The target was an anti-sigma factor antagonist from Sphaerisporangium, possibly just one domain of it: MQFGADPQMGLVVSSEVRQNAIVVEAQGELDHRTAPLLRDELSRVWSAPGITAVILDFSAVTFCDSVGLSELIAALRRSEATGRALMISGVQGTLLRVLTITGLRKAFDTYETTGEAMLSVRATLSGIDDAATVEGTPSLDPAAAEDTPPPDPAATEPAPQV

The starting design was a minibinder of 71 residues: MSPEERRRRIRELAEFLIPSLRRYVARYGRESAEEFARLTLKAFRSIFSFLGEDYREIYRAVAEEFIRRLR

Modelled complex:
């Protein structure tokens, strides 16, 4: 049941490599029953070599509860531990509401569309020269939540956005 | 966080959770509501702990408000 990937179970997750980023698309409801599907896909994604960014395309996410949010927090911790950027696109409806209510809105790099997030990825690659690569992000100390040694932080800098 | 902001946050979280609880109860029965409440508290504890603040009292207040609205 949990990993049966039954579309009737409410969430479908898939991923696609684009340049040095992986786009992870989620469709449906992200809740306590379906959150493991996202967790499993992200586990594979965080293991991929040569990736500097992960974009979660949540434009088709129609519902999100607190357990679903905890998986997003786990992803953010993994992003900090690996030095790879984490971006979320398509934050609207229920997801936007819960991020706002919980106060998590500021912890994530959010974009209206995946295309806009990809522009940020490309801008970071183009601006690898020493110009203004550090931004006063609302950075989180990558907690020792997982003691996960990043395979190679490579010179990945946070996006030049906010 | 000011006490007024804290009270508003608690109310908003509880109101956000009511539709989730109703959906859970409709799918799994009313006797599972306590389990859903425990899962929700665990998730919120993780979220607020991640934000670097001690929100234990907020979690308790949300759980109590949530259960009160289960009627």
């Amino acid at each position: 049941m949990q990993f049966g990937a039954d579309p009737q179970m409410g969430l479908v997750v898939s991923s696609e490599v684009r340049q040095n980023a992986i786009v992870v698309e989620a469709q449906g409801e992200l809740d306590h029953r379906t959150a493991p599907l996202l967790r499993d896909e992200l586990s594979r994604v965080w293991s991929a070599p040569g990736i500097t960014a992960v974009i979660l395309d949540f434009s088709a996410v129609t519902f999100c509860d607190s357990v679903g949010l905890s998986e997003l927090i786990a992803a953010l911790r993994r992003s900090e531990a690996t030095g790879r950027a984490l971006m979320i696109s398509g934050v609207q409806g229920t997801l936007l509401r819960v991020l706002t209510i919980t106060g998590l809105r500021k912890a994530f790099d959010t974009y209206e569309t995946t295309g806009e997030a990809m522009l940020s990825v490309r801008a970071t690659l183009s601006g690898i020269d020493d110009a203004a690569t550090v931004e006063g992000t609302p950075s989180l100390d990558p907690a020792a939540a997982e003691d996960t040694p990043p395979p190679d932080p490579a010179a990945t800098e946070p996006a030049p956005q906010v | 966080m000011s006490p007024e902001e804290r009270r508003r946050r608690i109310r908003e979280l509880a109101e956000f959770l009511i539709p989730s609880l109703r959906r859970y109860v409709a799918r799994y029965g009313r006797e599972s509501a306590e389990e859903f409440a425990r899962l929700t508290l665990k998730a919120f504890r993780s979220i607020f702990s991640f934000l670097g603040e001690d929100y234990r009292e907020i979690y308790r207040a949300v759980a109590e408000e949530f259960i009160r609205r289960l009627r």

The site combined a largely hydrophobic helical surface of the target, including Leu69, Ile73, Val98, Ile101 and Leu104, with more polar loops around Glu29, His32, Arg33 and Asp65. The binder laid its first two helices across both. Every structure and effect you will meet here came from a prediction, and real binding may differ. Each candidate was made from, and compared with, the best design so far, which I'll call the parent sequence.

We began with L39F, in the binder's second helix, where leucine rested against the target's His32. The modelled interaction got stronger. Phenylalanine kept that contact, and a flat ring may simply sit better against histidine. Elsewhere, binder Phe50 reached target Ala107, while binder Phe44 eased off target Ser66. This candidate became the parent sequence.

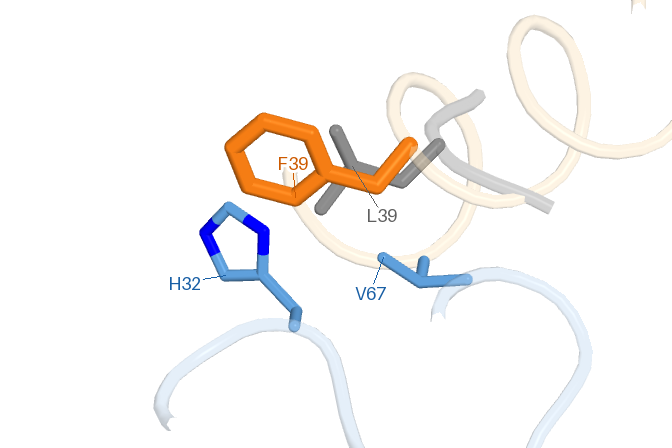
L39F beside target His32 and Val67, with the old side chain in gray, the new one in orange and target residues in blue. The close-ups each come from a single predicted structure, whose polar contacts are dashed; some don't hold up in repeat predictions, and the text doesn't count them.

Next came L17M, at a first-helix leucine that only grazed the target's Ser66. The result was a predicted loss. Methionine found no lasting partner, and binder Tyr28 stopped packing against target Arg33. Perhaps the more flexible side chain supported the helix less well, though the contacts say little.

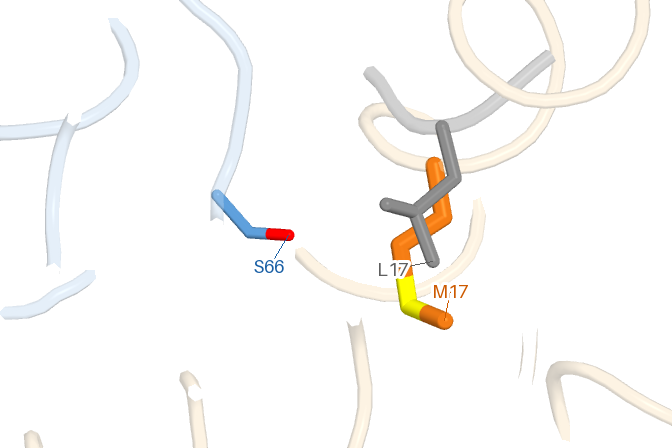
L17M with target Ser66.

R27Y replaced a first-helix arginine in a mixed environment: it formed a salt bridge with target Glu29 but lay near the like-charged Arg33. The modelled interaction weakened. Tyrosine packed on Arg33, and binder Tyr24 and Thr40 picked up hydrogen bonds, but the salt bridge went, as did packing by binder Tyr28, Phe48 and Phe50. Relieving the repulsion apparently did not cover those costs.

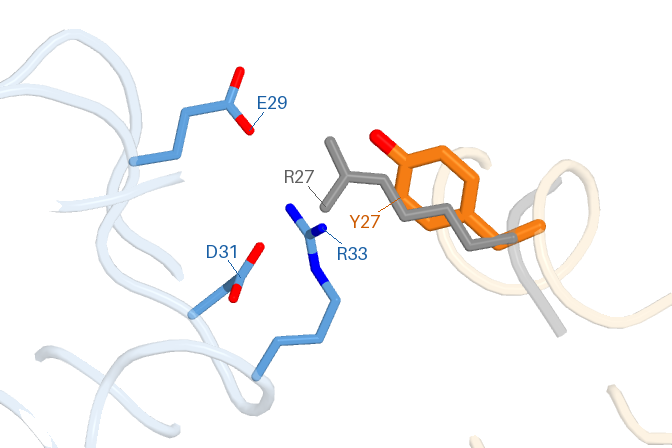
R27Y with target Glu29, Asp31 and Arg33.

In the second helix, F44K changed a phenylalanine that just brushed the target's Ser66. This brought a large predicted loss, and the binder could no longer be placed reliably. So faint a contact hardly explains that. The ring may have been supporting the binder's own hydrophobic core, where lysine would fit poorly.

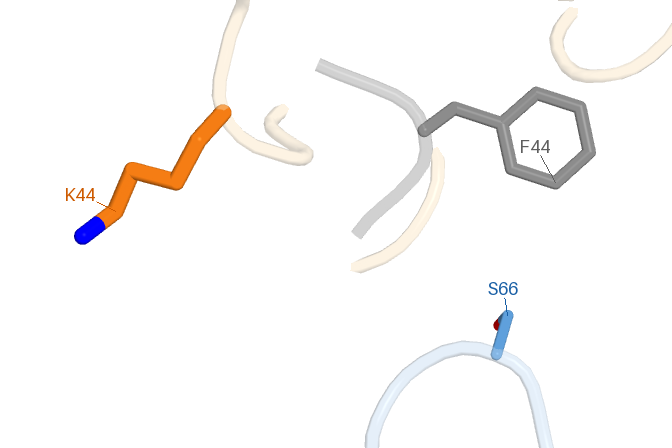
F44K overlaid on the parent's pose, with target Ser66.

Back in the first helix, L13K altered a leucine that packed against target Ile101. The modelled interaction became far weaker, with no dependable arrangement of the complex. A likely reason is that burying lysine against a nonpolar surface takes water away from its charge and offers nothing in return.

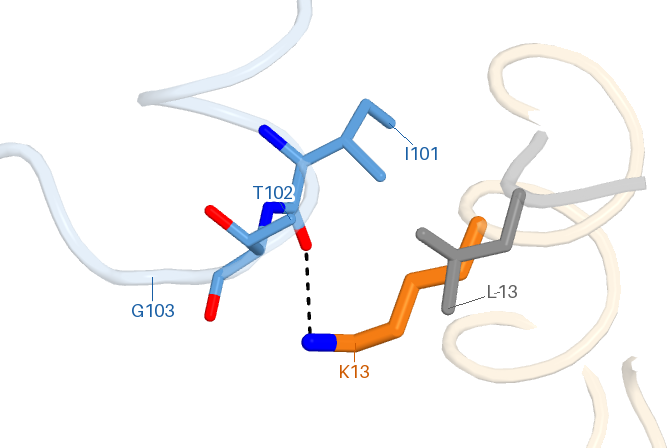
L13K with target Ile101, Thr102 and Gly103.

I47L swapped one isomer for another in the second helix, where isoleucine touched the target's Leu69, Thr102 and Leu104. The predicted loss was large, and the binder's position became uncertain. Both residues are hydrophobic and equal in size, but isoleucine branches closer to the backbone, so this spot seemed to be reading shape.

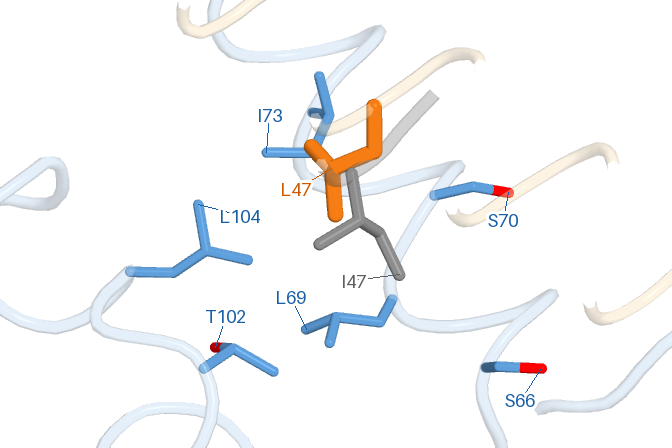
I47L overlaid on the parent's pose, with target residues including Leu69, Thr102 and Leu104.

F39M returned to the binder's phenylalanine lying against target His32. Here the modelled interaction got much weaker. Methionine still touched His32, and binder Ser20 and Phe44 gained some packing, but binder Phe50 left target Ala107. Since leucine, phenylalanine and methionine all reached the histidine, I would infer that the ring's rigidity and broad face mattered more than contact alone.

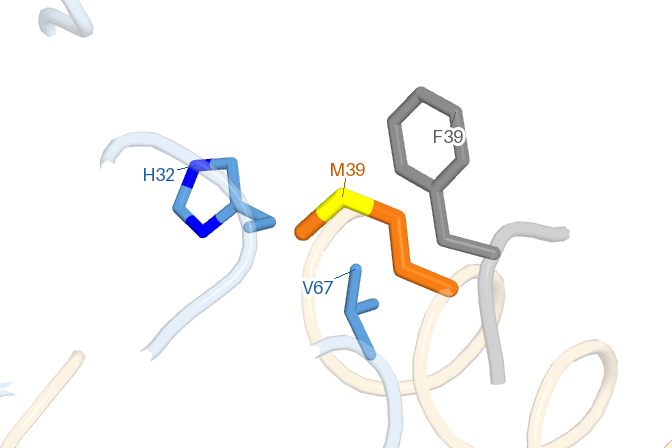
F39M with target His32 and Val67.

R23T/I47H changed both helices. Binder Arg23 had formed a salt bridge with target Glu29 and leaned on Phe63, while binder Ile47 sat against target Leu69, Thr102 and Leu104. Together the mutations gave a large predicted loss and no trustworthy binding geometry. Threonine could not replace the charge, and histidine brought a polar ring to a mostly nonpolar patch. Either or both could have been responsible.

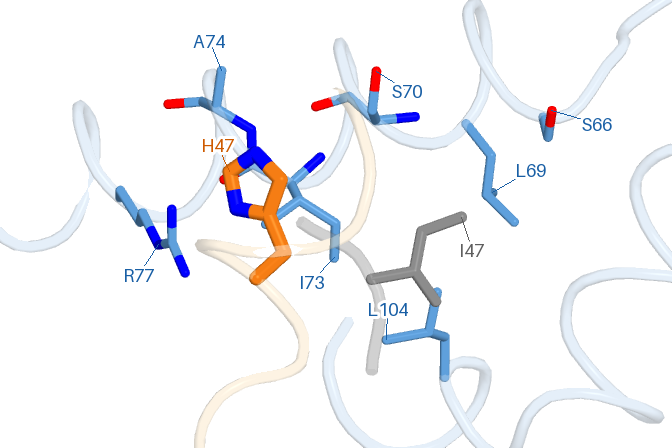
I47H overlaid on the parent's pose, with target residues including Leu69, Ile73 and Leu104.

One residue along, F48H replaced a binder phenylalanine that packed on the target's Thr102. The modelled interaction weakened sharply, leaving the binder without a well-defined placement. Histidine is smaller and more polar, so it may have compromised both that contact and the nonpolar packing within the binder.

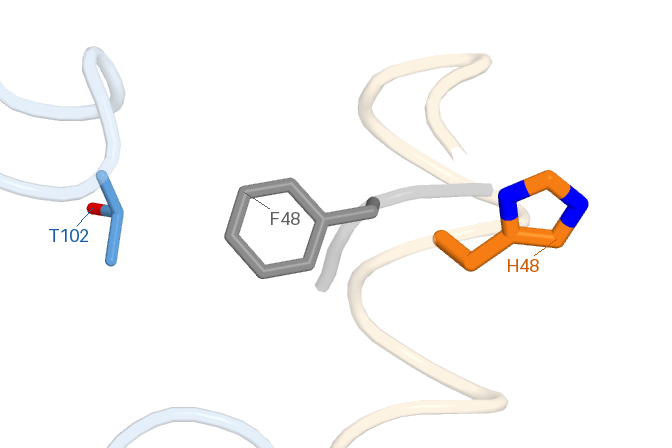
F48H with target Thr102.

S20W put the largest side chain in place of a small first-helix serine, which lightly touched target Phe63 and Asp65. A large predicted loss followed, and no convincing complex emerged. The helix probably ran too close to the target's loop here to admit tryptophan. A light contact need not mean spare room.

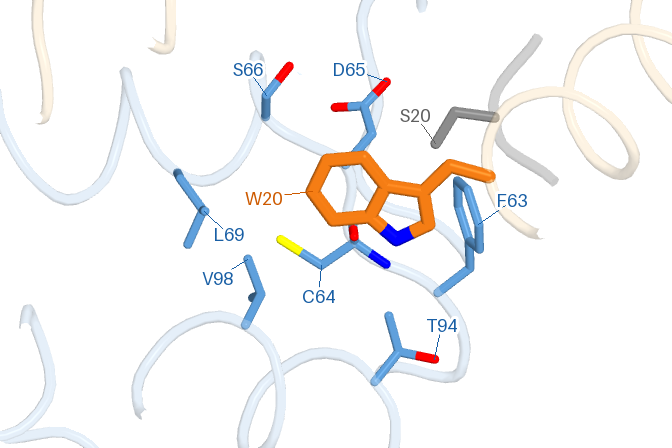
S20W with target residues including Phe63, Cys64 and Asp65.

A turn earlier on that helix, F16H changed a phenylalanine resting on the target's Asp65, Thr94 and Val98. The modelled interaction was essentially unchanged. Histidine kept only Val98, while binder Phe44 and Leu51 gained contacts with target Ser66 and Gly103, respectively, which may have compensated. This partly polar setting seemed to tolerate a polar ring, but the parent sequence stayed as it was.

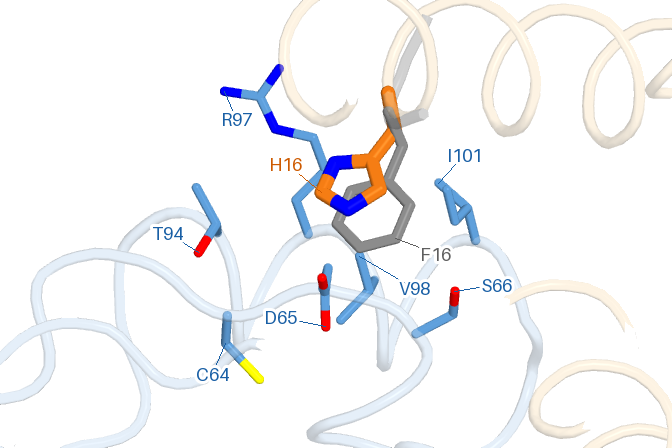
F16H with target residues including Asp65, Thr94 and Val98.

R23I/R27Y replaced two binder arginines that both formed salt bridges with target Glu29. Arg23 also packed on target Phe63, and Arg27 lay near target Arg33. The modelled interaction became far weaker, with no reliable docking. R27Y alone had been less damaging, which suggests that losing Arg23 added to the harm, plausibly by leaving Glu29 without a positive partner.

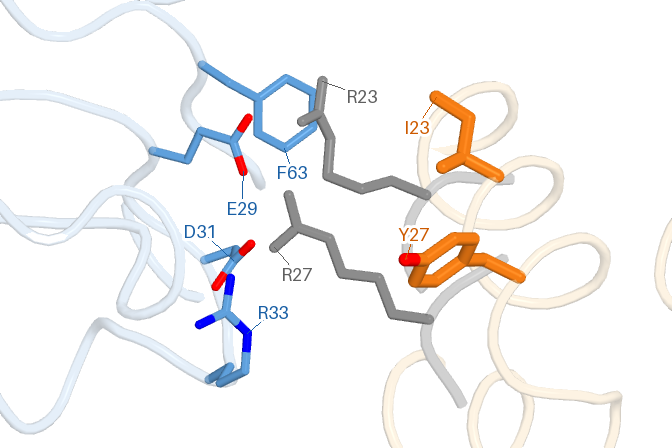
R23I/R27Y overlaid on the parent's pose, with target Glu29, Asp31, Arg33 and Phe63.

F50Y added a hydroxyl to a second-helix ring that packed against target Ile73, Leu76, Leu104 and Ala107. This gave a predicted gain. Tyrosine kept Ile73, Leu76 and Leu104, traded Ala107 for Arg77, and formed a hydrogen bond with target Glu80. Binder Arg9 lost its hydrogen bond to the backbone of target Thr102. The benefit probably came from keeping the ring on the hydrophobic surface while reaching a polar partner at its rim. Tyr50 joined Phe39 in the parent sequence.

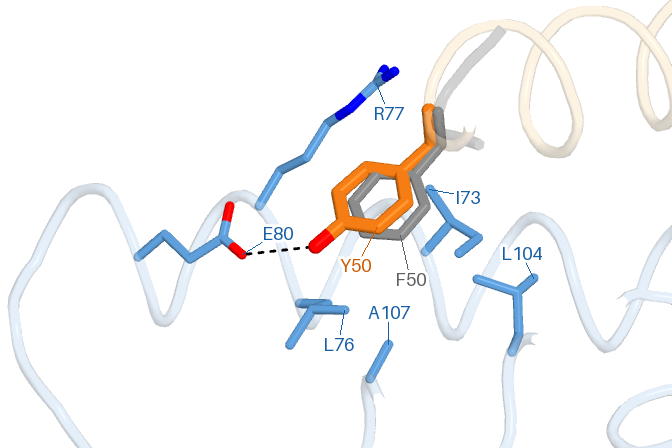
F50Y with target Ile73, Leu76, Arg77, Glu80, Leu104 and Ala107.

R9L/F16W made two changes in the first helix. Binder Arg9 had been packing on target Ile101, and binder Phe16 on target Asp65, Thr94 and Val98. The modelled interaction strengthened. Leucine kept the Ile101 contact with a wholly nonpolar side chain. Tryptophan packed on target Asp65, Ser66, Leu69 and Val98, and hydrogen-bonded to the backbone of Cys64, something phenylalanine's ring cannot do.

Elsewhere, binder Glu15 formed a salt bridge with target Arg97, and binder Phe39 and Phe44 gained packing on target Val67 and Ser66, while binder Ile47 left target Thr102. Tryptophan's contacts make a tempting explanation, but neither mutation was tested alone, so we cannot divide the credit. Both were carried forward.

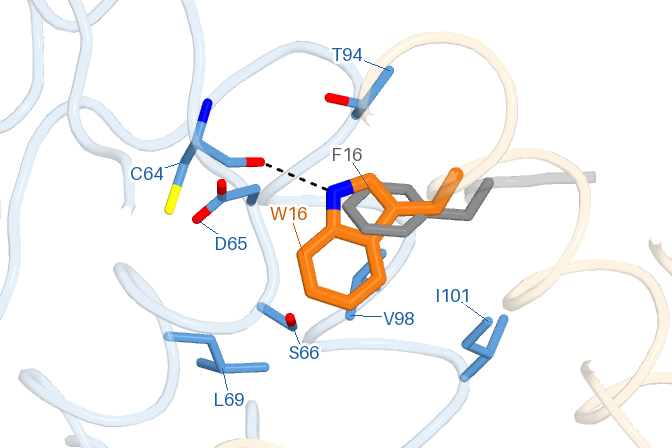
F16W with target residues including Cys64, Asp65, Ser66, Leu69 and Val98.

I47L then came up in this new background, where the binder's isoleucine lay against target Ser66, Leu69, Ser70 and Ile73. Once again there was a large predicted loss. Leucine touched only target Leu104. Binder Thr40 gained a hydrogen bond to target Ser66, but binder Glu15 lost its salt bridge, Tyr28 its hydrogen bond to target Arg33, and Ala43 its packing on target Val67. A similar outcome in two backgrounds supported the idea that isoleucine's shape helped seat the binder.

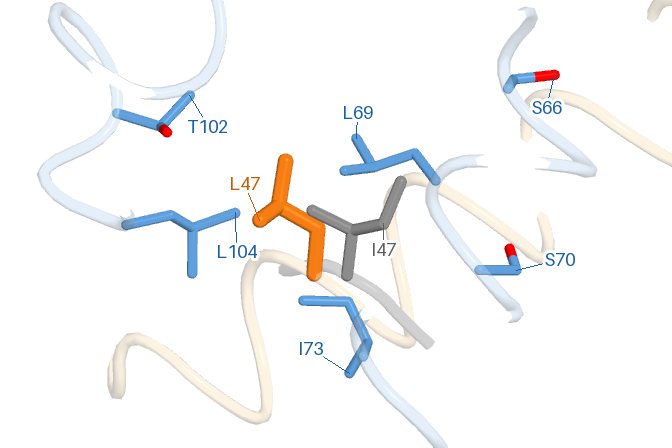
I47L with target Ser66, Leu69, Ser70, Ile73, Thr102 and Leu104.

S20A removed the hydroxyl from the binder serine that skimmed target Phe63 and Asp65. The modelled interaction got stronger. The binder shifted its position, alanine packed against Phe63, and binder Leu17 now met target Asp65 and Ser66. Alanine is small, nonpolar and favorable in helices, so it probably let this stretch settle snugly where tryptophan had seemed too bulky. The parent sequence took on Ala20.

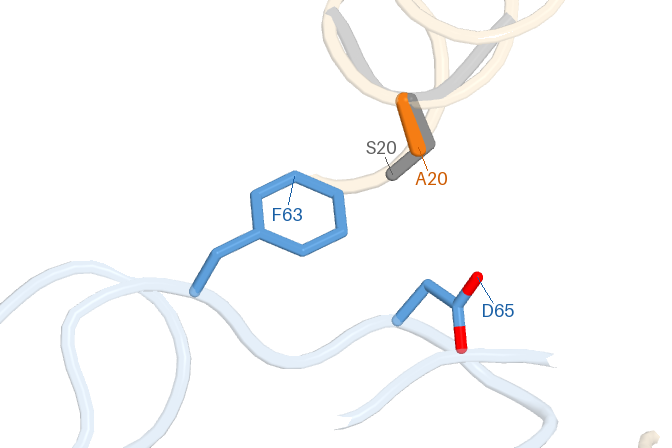
S20A with target Phe63 and Asp65, the earlier binder overlaid on the new pose.

A37S added a hydroxyl to a second-helix alanine that had only a glancing contact with Pro160, near the target's C-terminus. There was no appreciable predicted change. Serine made no persistent contact with the target, consistent with a peripheral position, and the parent sequence was retained.

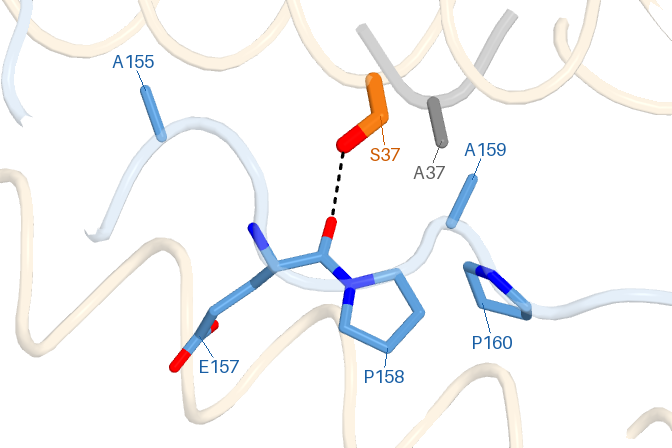
A37S with target residues Ala155 and Glu157 through Pro160.

That left the best design overall, R9L/F16W/S20A/L39F/F50Y, with a confidently modelled interface and a large predicted gain over the start: MSPEERRRLIRELAEWLIPALRRYVARYGRESAEEFARFTLKAFRSIFSYLGEDYREIYRAVAEEFIRRLR

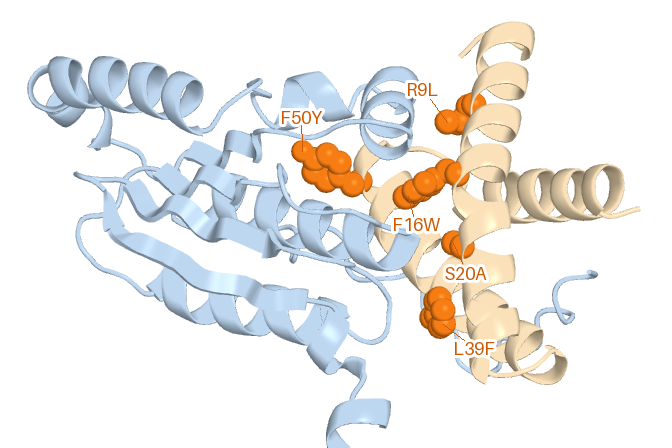
The whole final complex, with the target in pale blue, the binder in pale orange and the side chains that differ from the start as orange spheres.

So what does this target want from a binder? Along the first helix, the predictions favor leucine at 13, which faced target Ile101 in the starting design, and the pairing of Leu9 with Trp16, whose ring both packs and hydrogen-bonds to the target's backbone. They prefer leucine to methionine at 17, a small nonpolar residue at 20 against target Phe63, and arginines at 23 and 27 near the acidic loop, with Arg23 bridging to target Glu29 and Asp31.

Along the second helix, they favor an aromatic ring at 39 against target His32 and Val67, isoleucine specifically at 47 against target Leu69 and Ile73, and tyrosine at 50, covering the hydrophobic surface while reaching target Glu80. They also favor keeping phenylalanine at 44 and 48, however modest those contacts look.

The predictions argue against lysine at 13 or 44, histidine at 48, bulk at 20, and leaving target Glu29 without a positive partner. They also caution against assuming that hydrophobic residues are interchangeable: at 39 and 47, the modelled interaction depended strongly on which one was there.